# Minibinder mutations against a bacterial Swt1-like HEPN domain-containing protein

Target sequence: MAALYVAFFCLENAVRDLISERLLERKGINWWDECVSPKIKRDVESLKVKEEKNKYHAQRSPALIGYTMFGNLAQIIINNWQEFSDLFPDQAWITSRFNDLEMSRNIIMHTGILPDIEIERIESIVRDWIRQVG

Starting binder sequence: MSASSRRRFRLFALVIGYLANSRAGKRALRKIRRDPELYRRFMAVLTPEEREVIEEVLEEVARQ

Predicted complex (target, then binder):
Amino acid sequence: MAALYVAFFCLENAVRDLISERLLERKGINWWDECVSPKIKRDVESLKVKEEKNKYHAQRSPALIGYTMFGNLAQIIINNWQEFSDLFPDQAWITSRFNDLEMSRNIIMHTGILPDIEIERIESIVRDWIRQVG
Amino acid sequence: MSASSRRRFRLFALVIGYLANSRAGKRALRKIRRDPELYRRFMAVLTPEEREVIEEVLEEVARQ
Repeated sequence: MAALYVAFFCLENAVRDLISERLLERKGINWWDECVSPKIKRDVESLKVKEEKNKYHAQRSPALIGYTMFGNLAQIIINNWQEFSDLFPDQAWITSRFNDLEMSRNIIMHTGILPDIEIERIESIVRDWIRQVG
Repeated sequence: MSASSRRRFRLFALVIGYLANSRAGKRALRKIRRDPELYRRFMAVLTPEEREVIEEVLEEVARQ
């Protein structure tokens, strides 16, 4: 089960990098302040404080997007849809898949166990992502 | 190994393999390699088979 945690960690960071790279390129160096809602900014700051308490040593200070979860990432994509509409078929495609990814990640974080049916569901979502984003 | 273990390994390998072949994925993988404490923690919790998969990918990505 620890392997799935590692896989989700990497996948989350890849999605964060996709979003940040595109918004940086299209909106410029101030993209975080210009493209991210005040609510998400507050959620990120709150999570940053909580996650720093949960680590036994200091982590590198990642960019603020490093404290986003799949739900936040979905909202950033949707709120800036013009910049992402070429990659995804519609907004609901993003919402449904990212909600499922976030739920599974939270299960892994709390229990360390993801039931087989949920593994199959997540595999399907990952294959959808690969087909769509490449 | 159990069917459940094979499913978990399959999903793990699918995700890692995808990331190795995407620009954003390569950057995400490099972040693990650049953080020695994170790298050690992740490797400590993986099976030998899982380590073999991710270490091969991390070395390949580092050469690029």

All structures and binding outcomes described here were computed rather than measured.

## Trial 1: F12R+E50S

Binder F12, in helix 1, rested against target A3 and V6, while binder E50, in helix 4, touched the same A3. The double mutant was classified as strongly affinity-reducing in the prediction, and the starting design remained the current lead. No reliable bound arrangement emerged. A charged arginine would plausibly suit this nonpolar patch poorly, but the two mutations were not tested separately.

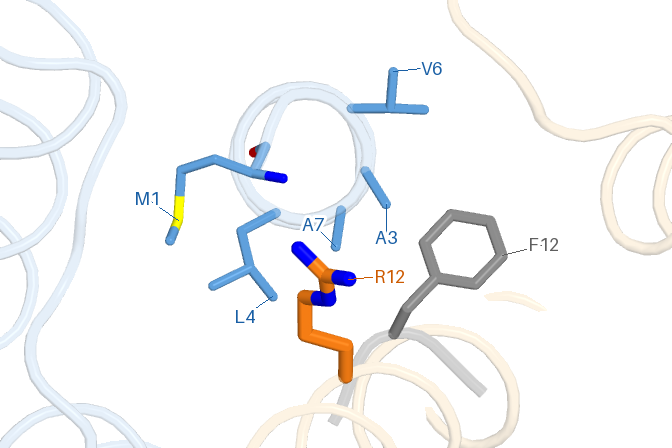
F12R, with the variant overlaid on the earlier pose, showing the old side chain in gray, the new in orange, and target residues including A3 and V6 in blue. Throughout, dashed lines are the polar contacts of just the one model drawn; only those that persist from model to model count as bonds in the text.

## Trial 2: Y18W

Binder Y18, in helix 1, hydrogen-bonded to target W129 and lay against W129, I130 and G134. Due to Y18W, the predicted interaction was severely undermined. Tryptophan kept contact with W129 and I130 and reached target L11 and A14, but the hydrogen bond vanished, as did contacts made by binder L19, R23 and I32. The larger ring, lacking a hydroxyl, probably fitted poorly and unsettled its neighbors.

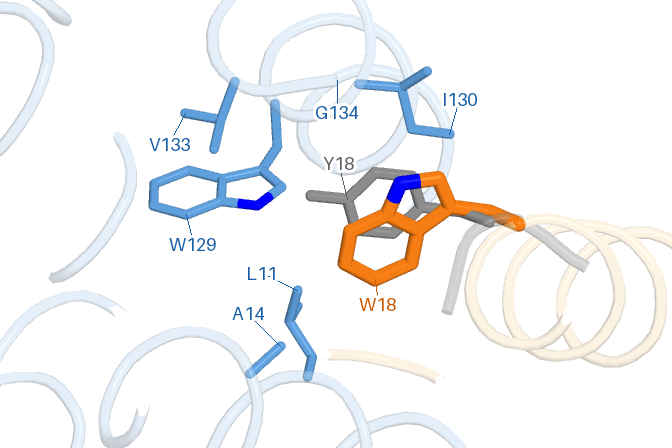
Y18W beside target L11, A14, W129 and I130.

## Trial 3: Y18V

The same hydrogen-bonding tyrosine was next replaced with a small, branched residue. The Y18V complex was predicted to bind far less tightly than the current lead. Valine touched target V126 and I130 but no longer W129 or G134. With both larger and smaller replacements disfavored, the site appeared to need tyrosine's combination of reach and a polar tip.

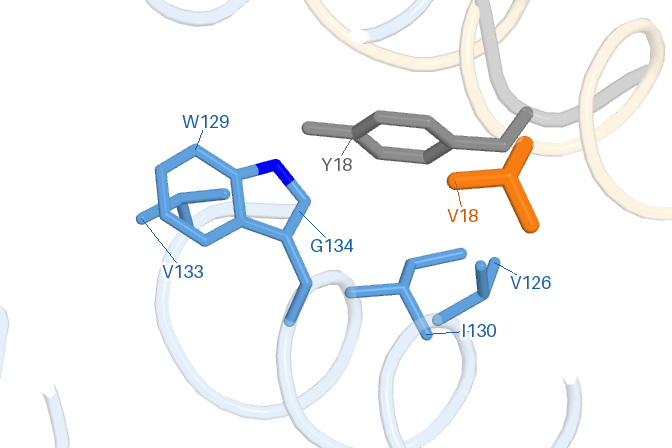
Y18V with target V126, W129, I130 and G134.

## Trial 4: R8E+V45M

Binder R8, in helix 1, contacted target M1, L4 and I119, and binder V45, in helix 3, touched target A2. Applied to this binder, R8E+V45M was predicted to be beneficial for binding, and the variant became the current lead. E8 kept all of arginine's neighbors and added a hydrogen bond to the M1 backbone, while the longer M45 reached target Y5 as well as A2. Either addition could have helped.

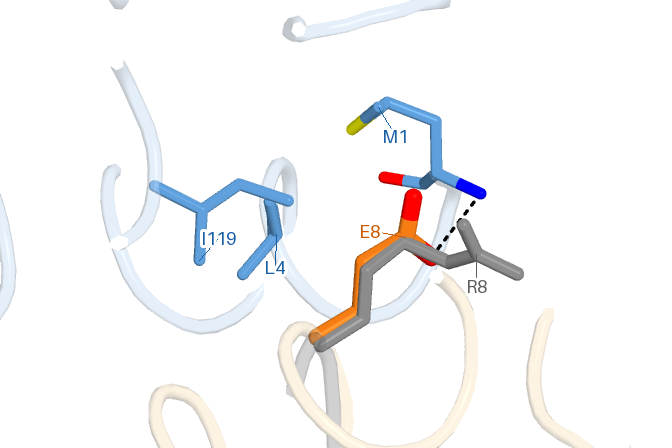
R8E among target M1, L4 and I119.

## Trial 5: L29M

Binder L29, in helix 2, only grazed target C10. When L29M was put into the binder, predicted affinity fell sharply, and the mutation was discarded. The model could no longer place the binder with confidence. So marginal a contact did not explain the loss; leucine may instead have supported the binder's own fold.

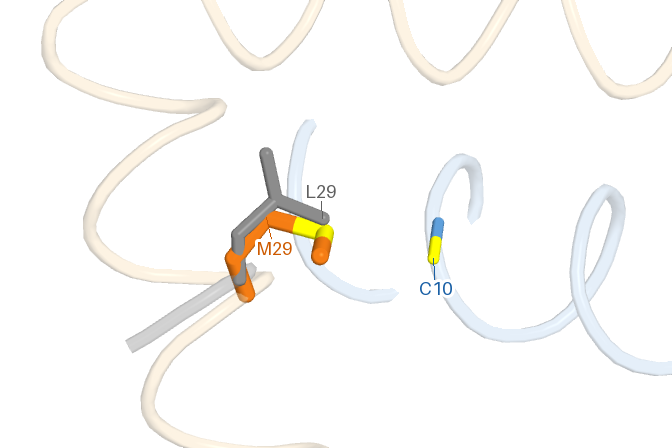
L29M near target C10.

## Trial 6: E8K

This mutation reversed the charge of binder E8, which hydrogen-bonded to the backbone of target M1 and touched M1, L4 and I119. For the E8K variant, predicted affinity stayed about level, and E8 was retained. Lysine lost the hydrogen bond but kept all its neighbors, suggesting that neither that bond nor the negative charge was essential.

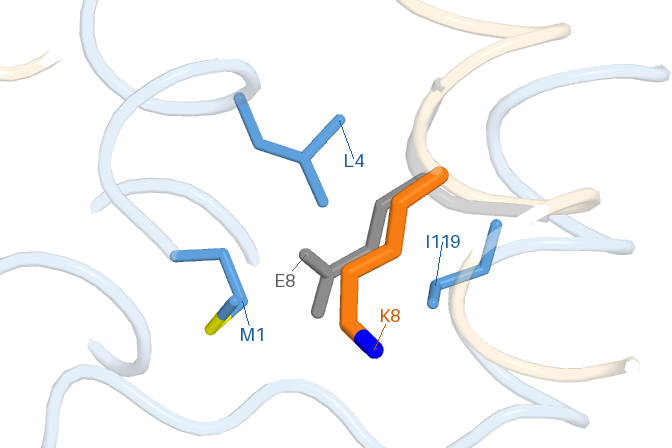
E8K among target M1, L4 and I119.

## Trial 7: S4K+E8L

Binder S4, early in helix 1, hydrogen-bonded to target D116, and E8 lay a turn away against target M1, L4 and I119. The computed classification of S4K+E8L was affinity-reducing, so the current lead stood. L8 kept its neighbors without the hydrogen bond. K4 touched D116 and I119 but bonded to the backbone of target L114 instead, and binder R7 and R10 each lost a packing contact. Disruption of this polar edge was a plausible cause, though neither mutation was isolated.

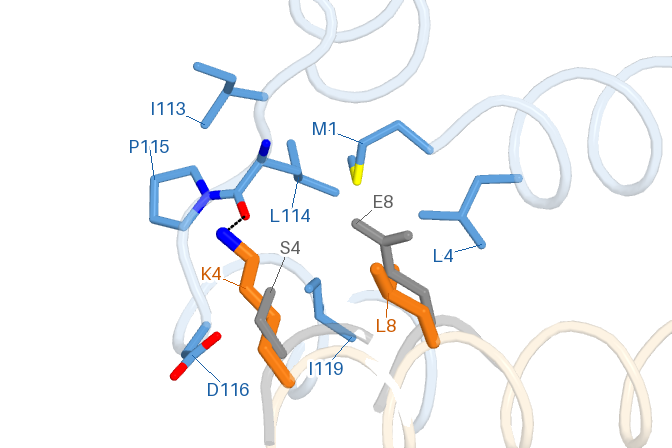
S4K+E8L with target M1, L4, L114, D116 and I119.

## Trial 8: E8Y+V15M

Binder E8, beside target M1, L4 and I119, was changed together with V15, which faced target A7 and V126 from helix 1. With E8Y+V15M, the predicted interaction was essentially undisturbed, and neither mutation was kept. Y8 hydrogen-bonded to the backbone of target M1 and A3 but left I119. M15 additionally reached target F8 and L11, while binder F12 lost target V6. The gains and losses may have offset each other.

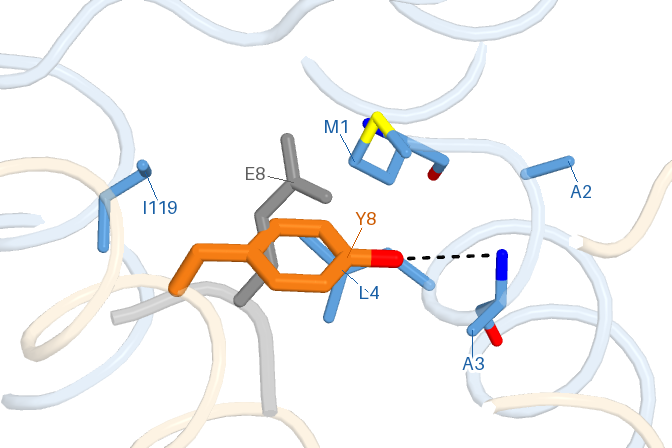
E8Y with target M1, A3, L4 and I119.

## Trial 9: F42A

Binder F42, in helix 3, nestled against target Y5, V6 and F9. The F42A complex was expected to bind much less tightly than the current lead, and no dependable pose was found. A methyl group could hardly cover the same aromatic and aliphatic surface, so the phenyl ring had probably served as an anchor.

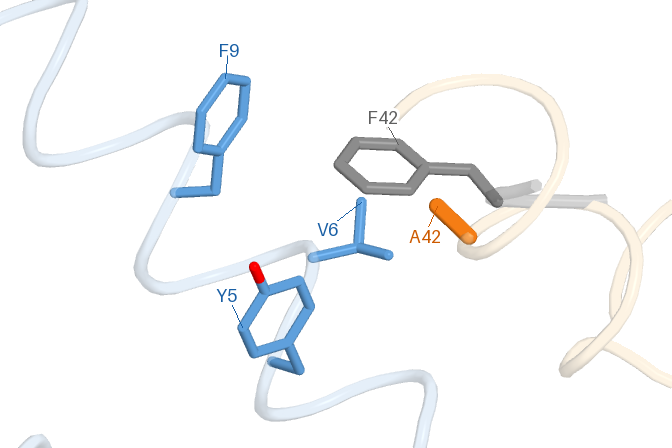
F42A facing target Y5, V6 and F9.

## Trial 10: A28V

Binder A28, in helix 2, sat against target N13 and A14. Applied to the current lead, A28V was predicted to benefit binding, and it was carried forward. Valine touched the same residues, while binder Y18 exchanged contact with target G134 for target L11, and binder F42 lost target Y5. The extra methyl groups probably filled a shallow space more snugly.

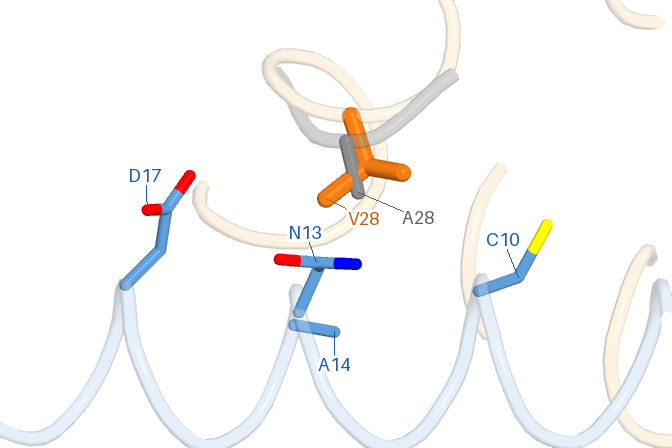
A28V near target C10, N13, A14 and D17.

## Trial 11: E50L

Binder E50 touched target A3 from helix 4. When E50L was introduced, computed affinity fell, so glutamate stayed. Leucine made no persistent target contact, and the interface shifted elsewhere, costing binder Y18 its hydrogen bond to target W129. The effect may have been indirect, since the lost A3 contact alone offered little explanation.

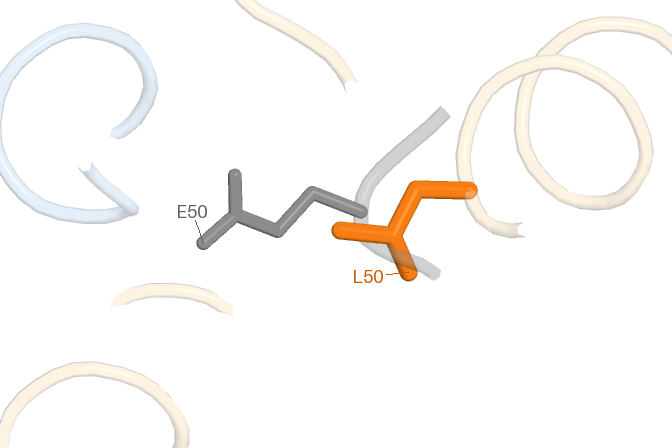
E50L, with the old binder overlaid on the new pose and no target residue near enough to be drawn.

## Trial 12: V28Y

Binder V28, against target N13 and A14, was exchanged for an aromatic residue. For the V28Y variant, predicted affinity fell steeply relative to the current lead. Tyrosine reached target F9 and C10 and hydrogen-bonded to N13, but left A14. Farther away, binder L11 lost target L4 and V126. The ring was probably too bulky and shifted the binder at the expense of helix 1.

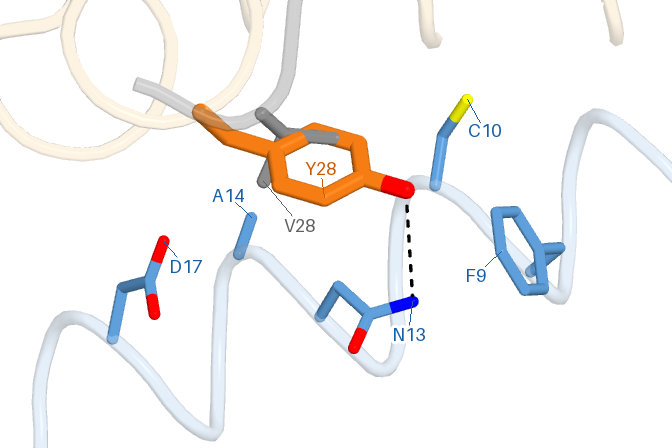
V28Y with target F9, C10, N13 and A14.

## Trial 13: R7N+L46A

Binder R7, in helix 1, formed salt bridges with target D116 and E120, and binder L46, in a loop, touched target A3 and V6. The prediction classed R7N+L46A as strongly affinity-reducing, and it was set aside. N7 hydrogen-bonded to D116 and touched target I119 but could form no salt bridge, while A46 merely brushed target A2 and V6. Charge pairing and nonpolar coverage were lost together, and either could have mattered.

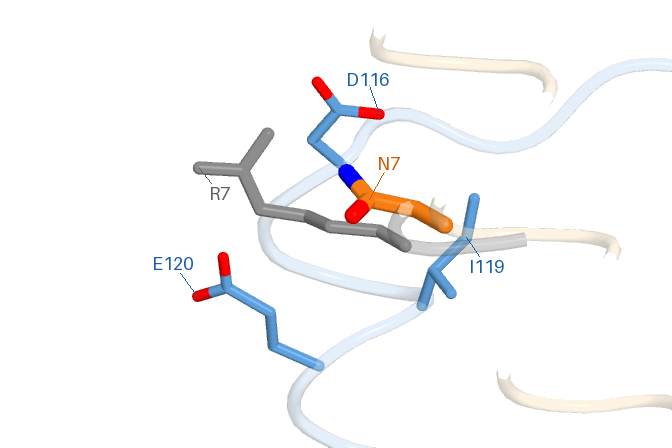
R7N with target D116, I119 and E120.

## Trial 14: R23V

Binder R23, in helix 2, formed a salt bridge with target E21. Under R23V, the modelled interaction was largely undisturbed, and the current lead was kept. Valine had no lasting target contact, although binder R27 gained one with target D17. The lost bridge was probably dispensable, as exposed ion pairs often are, perhaps because R27 could also pair with E21.

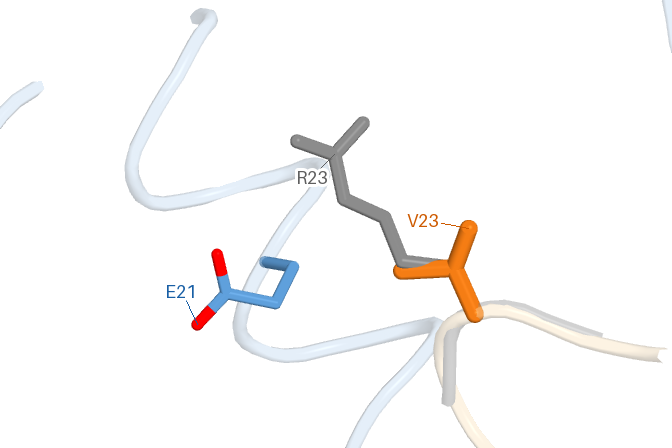
R23V near target E21.

## Trial 15: V28L+M45G

Binder V28 lay against target N13 and A14, and binder M45 against target A2 and Y5. The V28L+M45G complex was predicted to bind far less tightly than the current lead. L28 touched N13 and target C10 but, like tyrosine, left A14, while G45 scarcely reached A2. Crowding at position 28, lost packing at 45, or glycine's tendency to loosen helices could each have contributed.

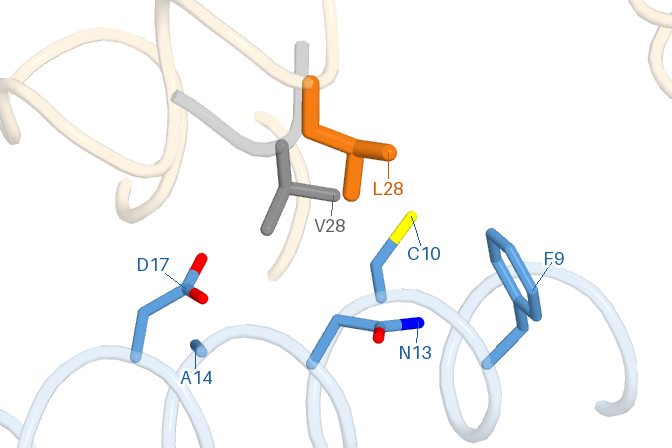
V28L with target C10, N13 and A14.

## Trial 16: R10K+V15Y

In helix 1, binder R10 formed a salt bridge with target E123 close to the like-charged R127, and binder V15 contacted target A7, L11 and V126. Applied together, R10K+V15Y was predicted to be highly detrimental to binding and was not kept. No trustworthy complex was obtained. Lysine preserved the charge, so a rigid tyrosine crowding a site that had accepted flexible methionine seemed the likelier cause, though this was not tested alone.

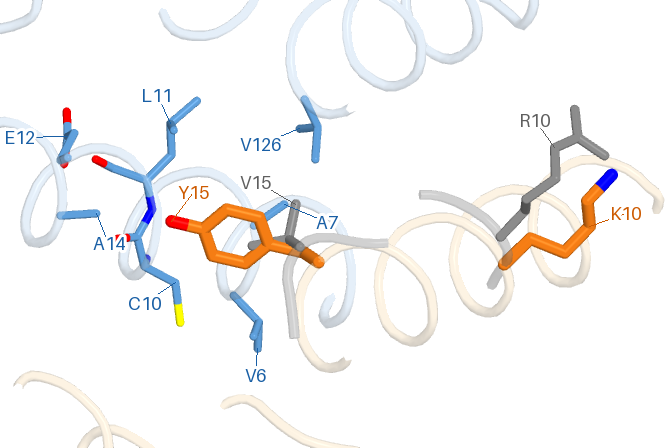
R10K+V15Y, with target residues including A7, L11 and V126.

## Trial 17: L11E+L14I

Also in helix 1, binder L11 lay among target L4, I122, E123 and V126, and binder L14 against target V126, R127 and I130. When L11E+L14I was put into the binder, predicted affinity dropped sharply, leaving the current lead in place. The binding pose became uncertain. A carboxylate among nonpolar residues and beside E123 would probably be costly, although isoleucine's different branching may also have hurt.

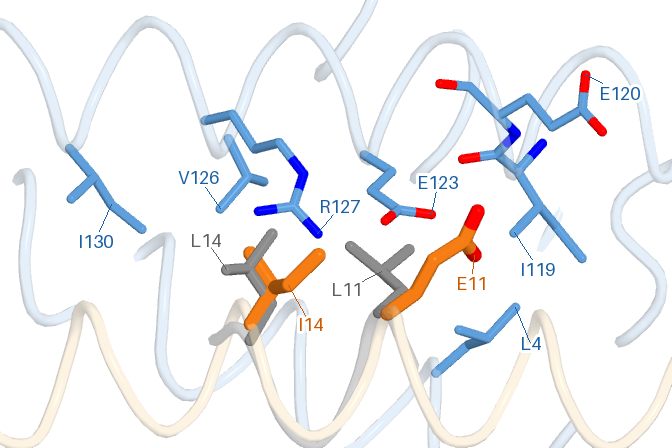
L11E+L14I, with the variant overlaid on the earlier pose, near target L4, E123, V126, R127 and I130.

## Trial 18: L11F+I54F

Binder L11, among target L4, I122, E123 and V126, was changed along with binder I54, which only skimmed target V6 from helix 4. For the L11F+I54F variant, predicted affinity rose, making it the current lead. F11 kept leucine's partners and added target A7 and F8, while F54 settled against V6. Binder Y18 also gained a hydrogen bond to the backbone of target G134. Fuller nonpolar packing probably helped, but neither ring could be credited alone.

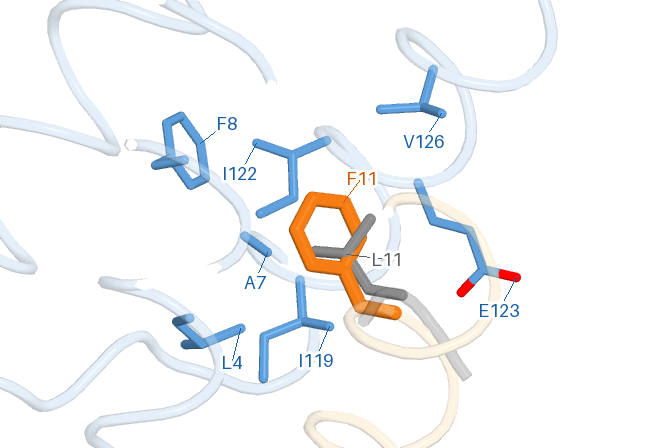
L11F among target L4, A7, F8, I122, E123 and V126.

## The resulting design

The best design carried R8E+L11F+A28V+V45M+I54F. It was predicted to bind far better than the starting design, with a confidently modelled interface.

Final binder sequence: MSASSRREFRFFALVIGYLANSRAGKRVLRKIRRDPELYRRFMAMLTPEEREVFEEVLEEVARQ

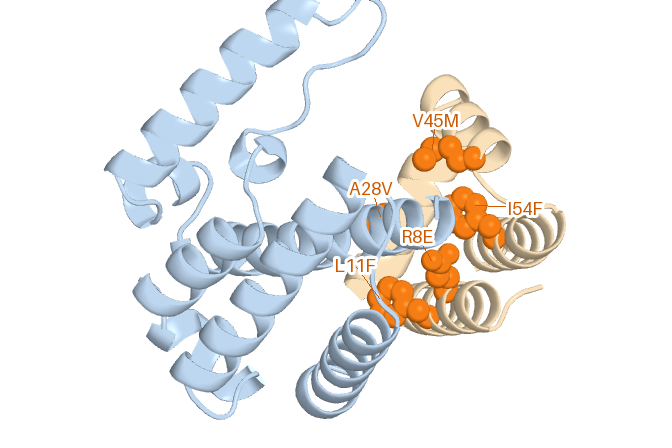
The whole final complex, with the target in pale blue, the binder in pale orange and side chains that differ from the start as orange spheres.

## What the predictions favor

The predictions favored a nonpolar core fitted closely to the target's helices. Single mutations gave the clearest evidence: binder position 18 preferred tyrosine at target W129, position 42 a large ring against target Y5, V6 and F9, and position 28 a compact valine against target N13 and A14. Binder L29 and E50 were best left alone despite their sparse contacts.

Paired mutations suggested, less certainly, phenylalanine at binder positions 11, 12 and 54, methionine at 45, leucine at 14 and 46, and valine or methionine at 15. At the rim, they supported keeping binder S4, R7 and R10 opposite the acidic target residues D116, E120 and E123. Binder positions 8 and 23 were more tolerant.

The changes to avoid, on these predictions, were charges in nonpolar sites, shortened anchors and bulky rings at positions 28 and probably 15. Added contacts appeared useful only when the rest of the interface could accommodate them.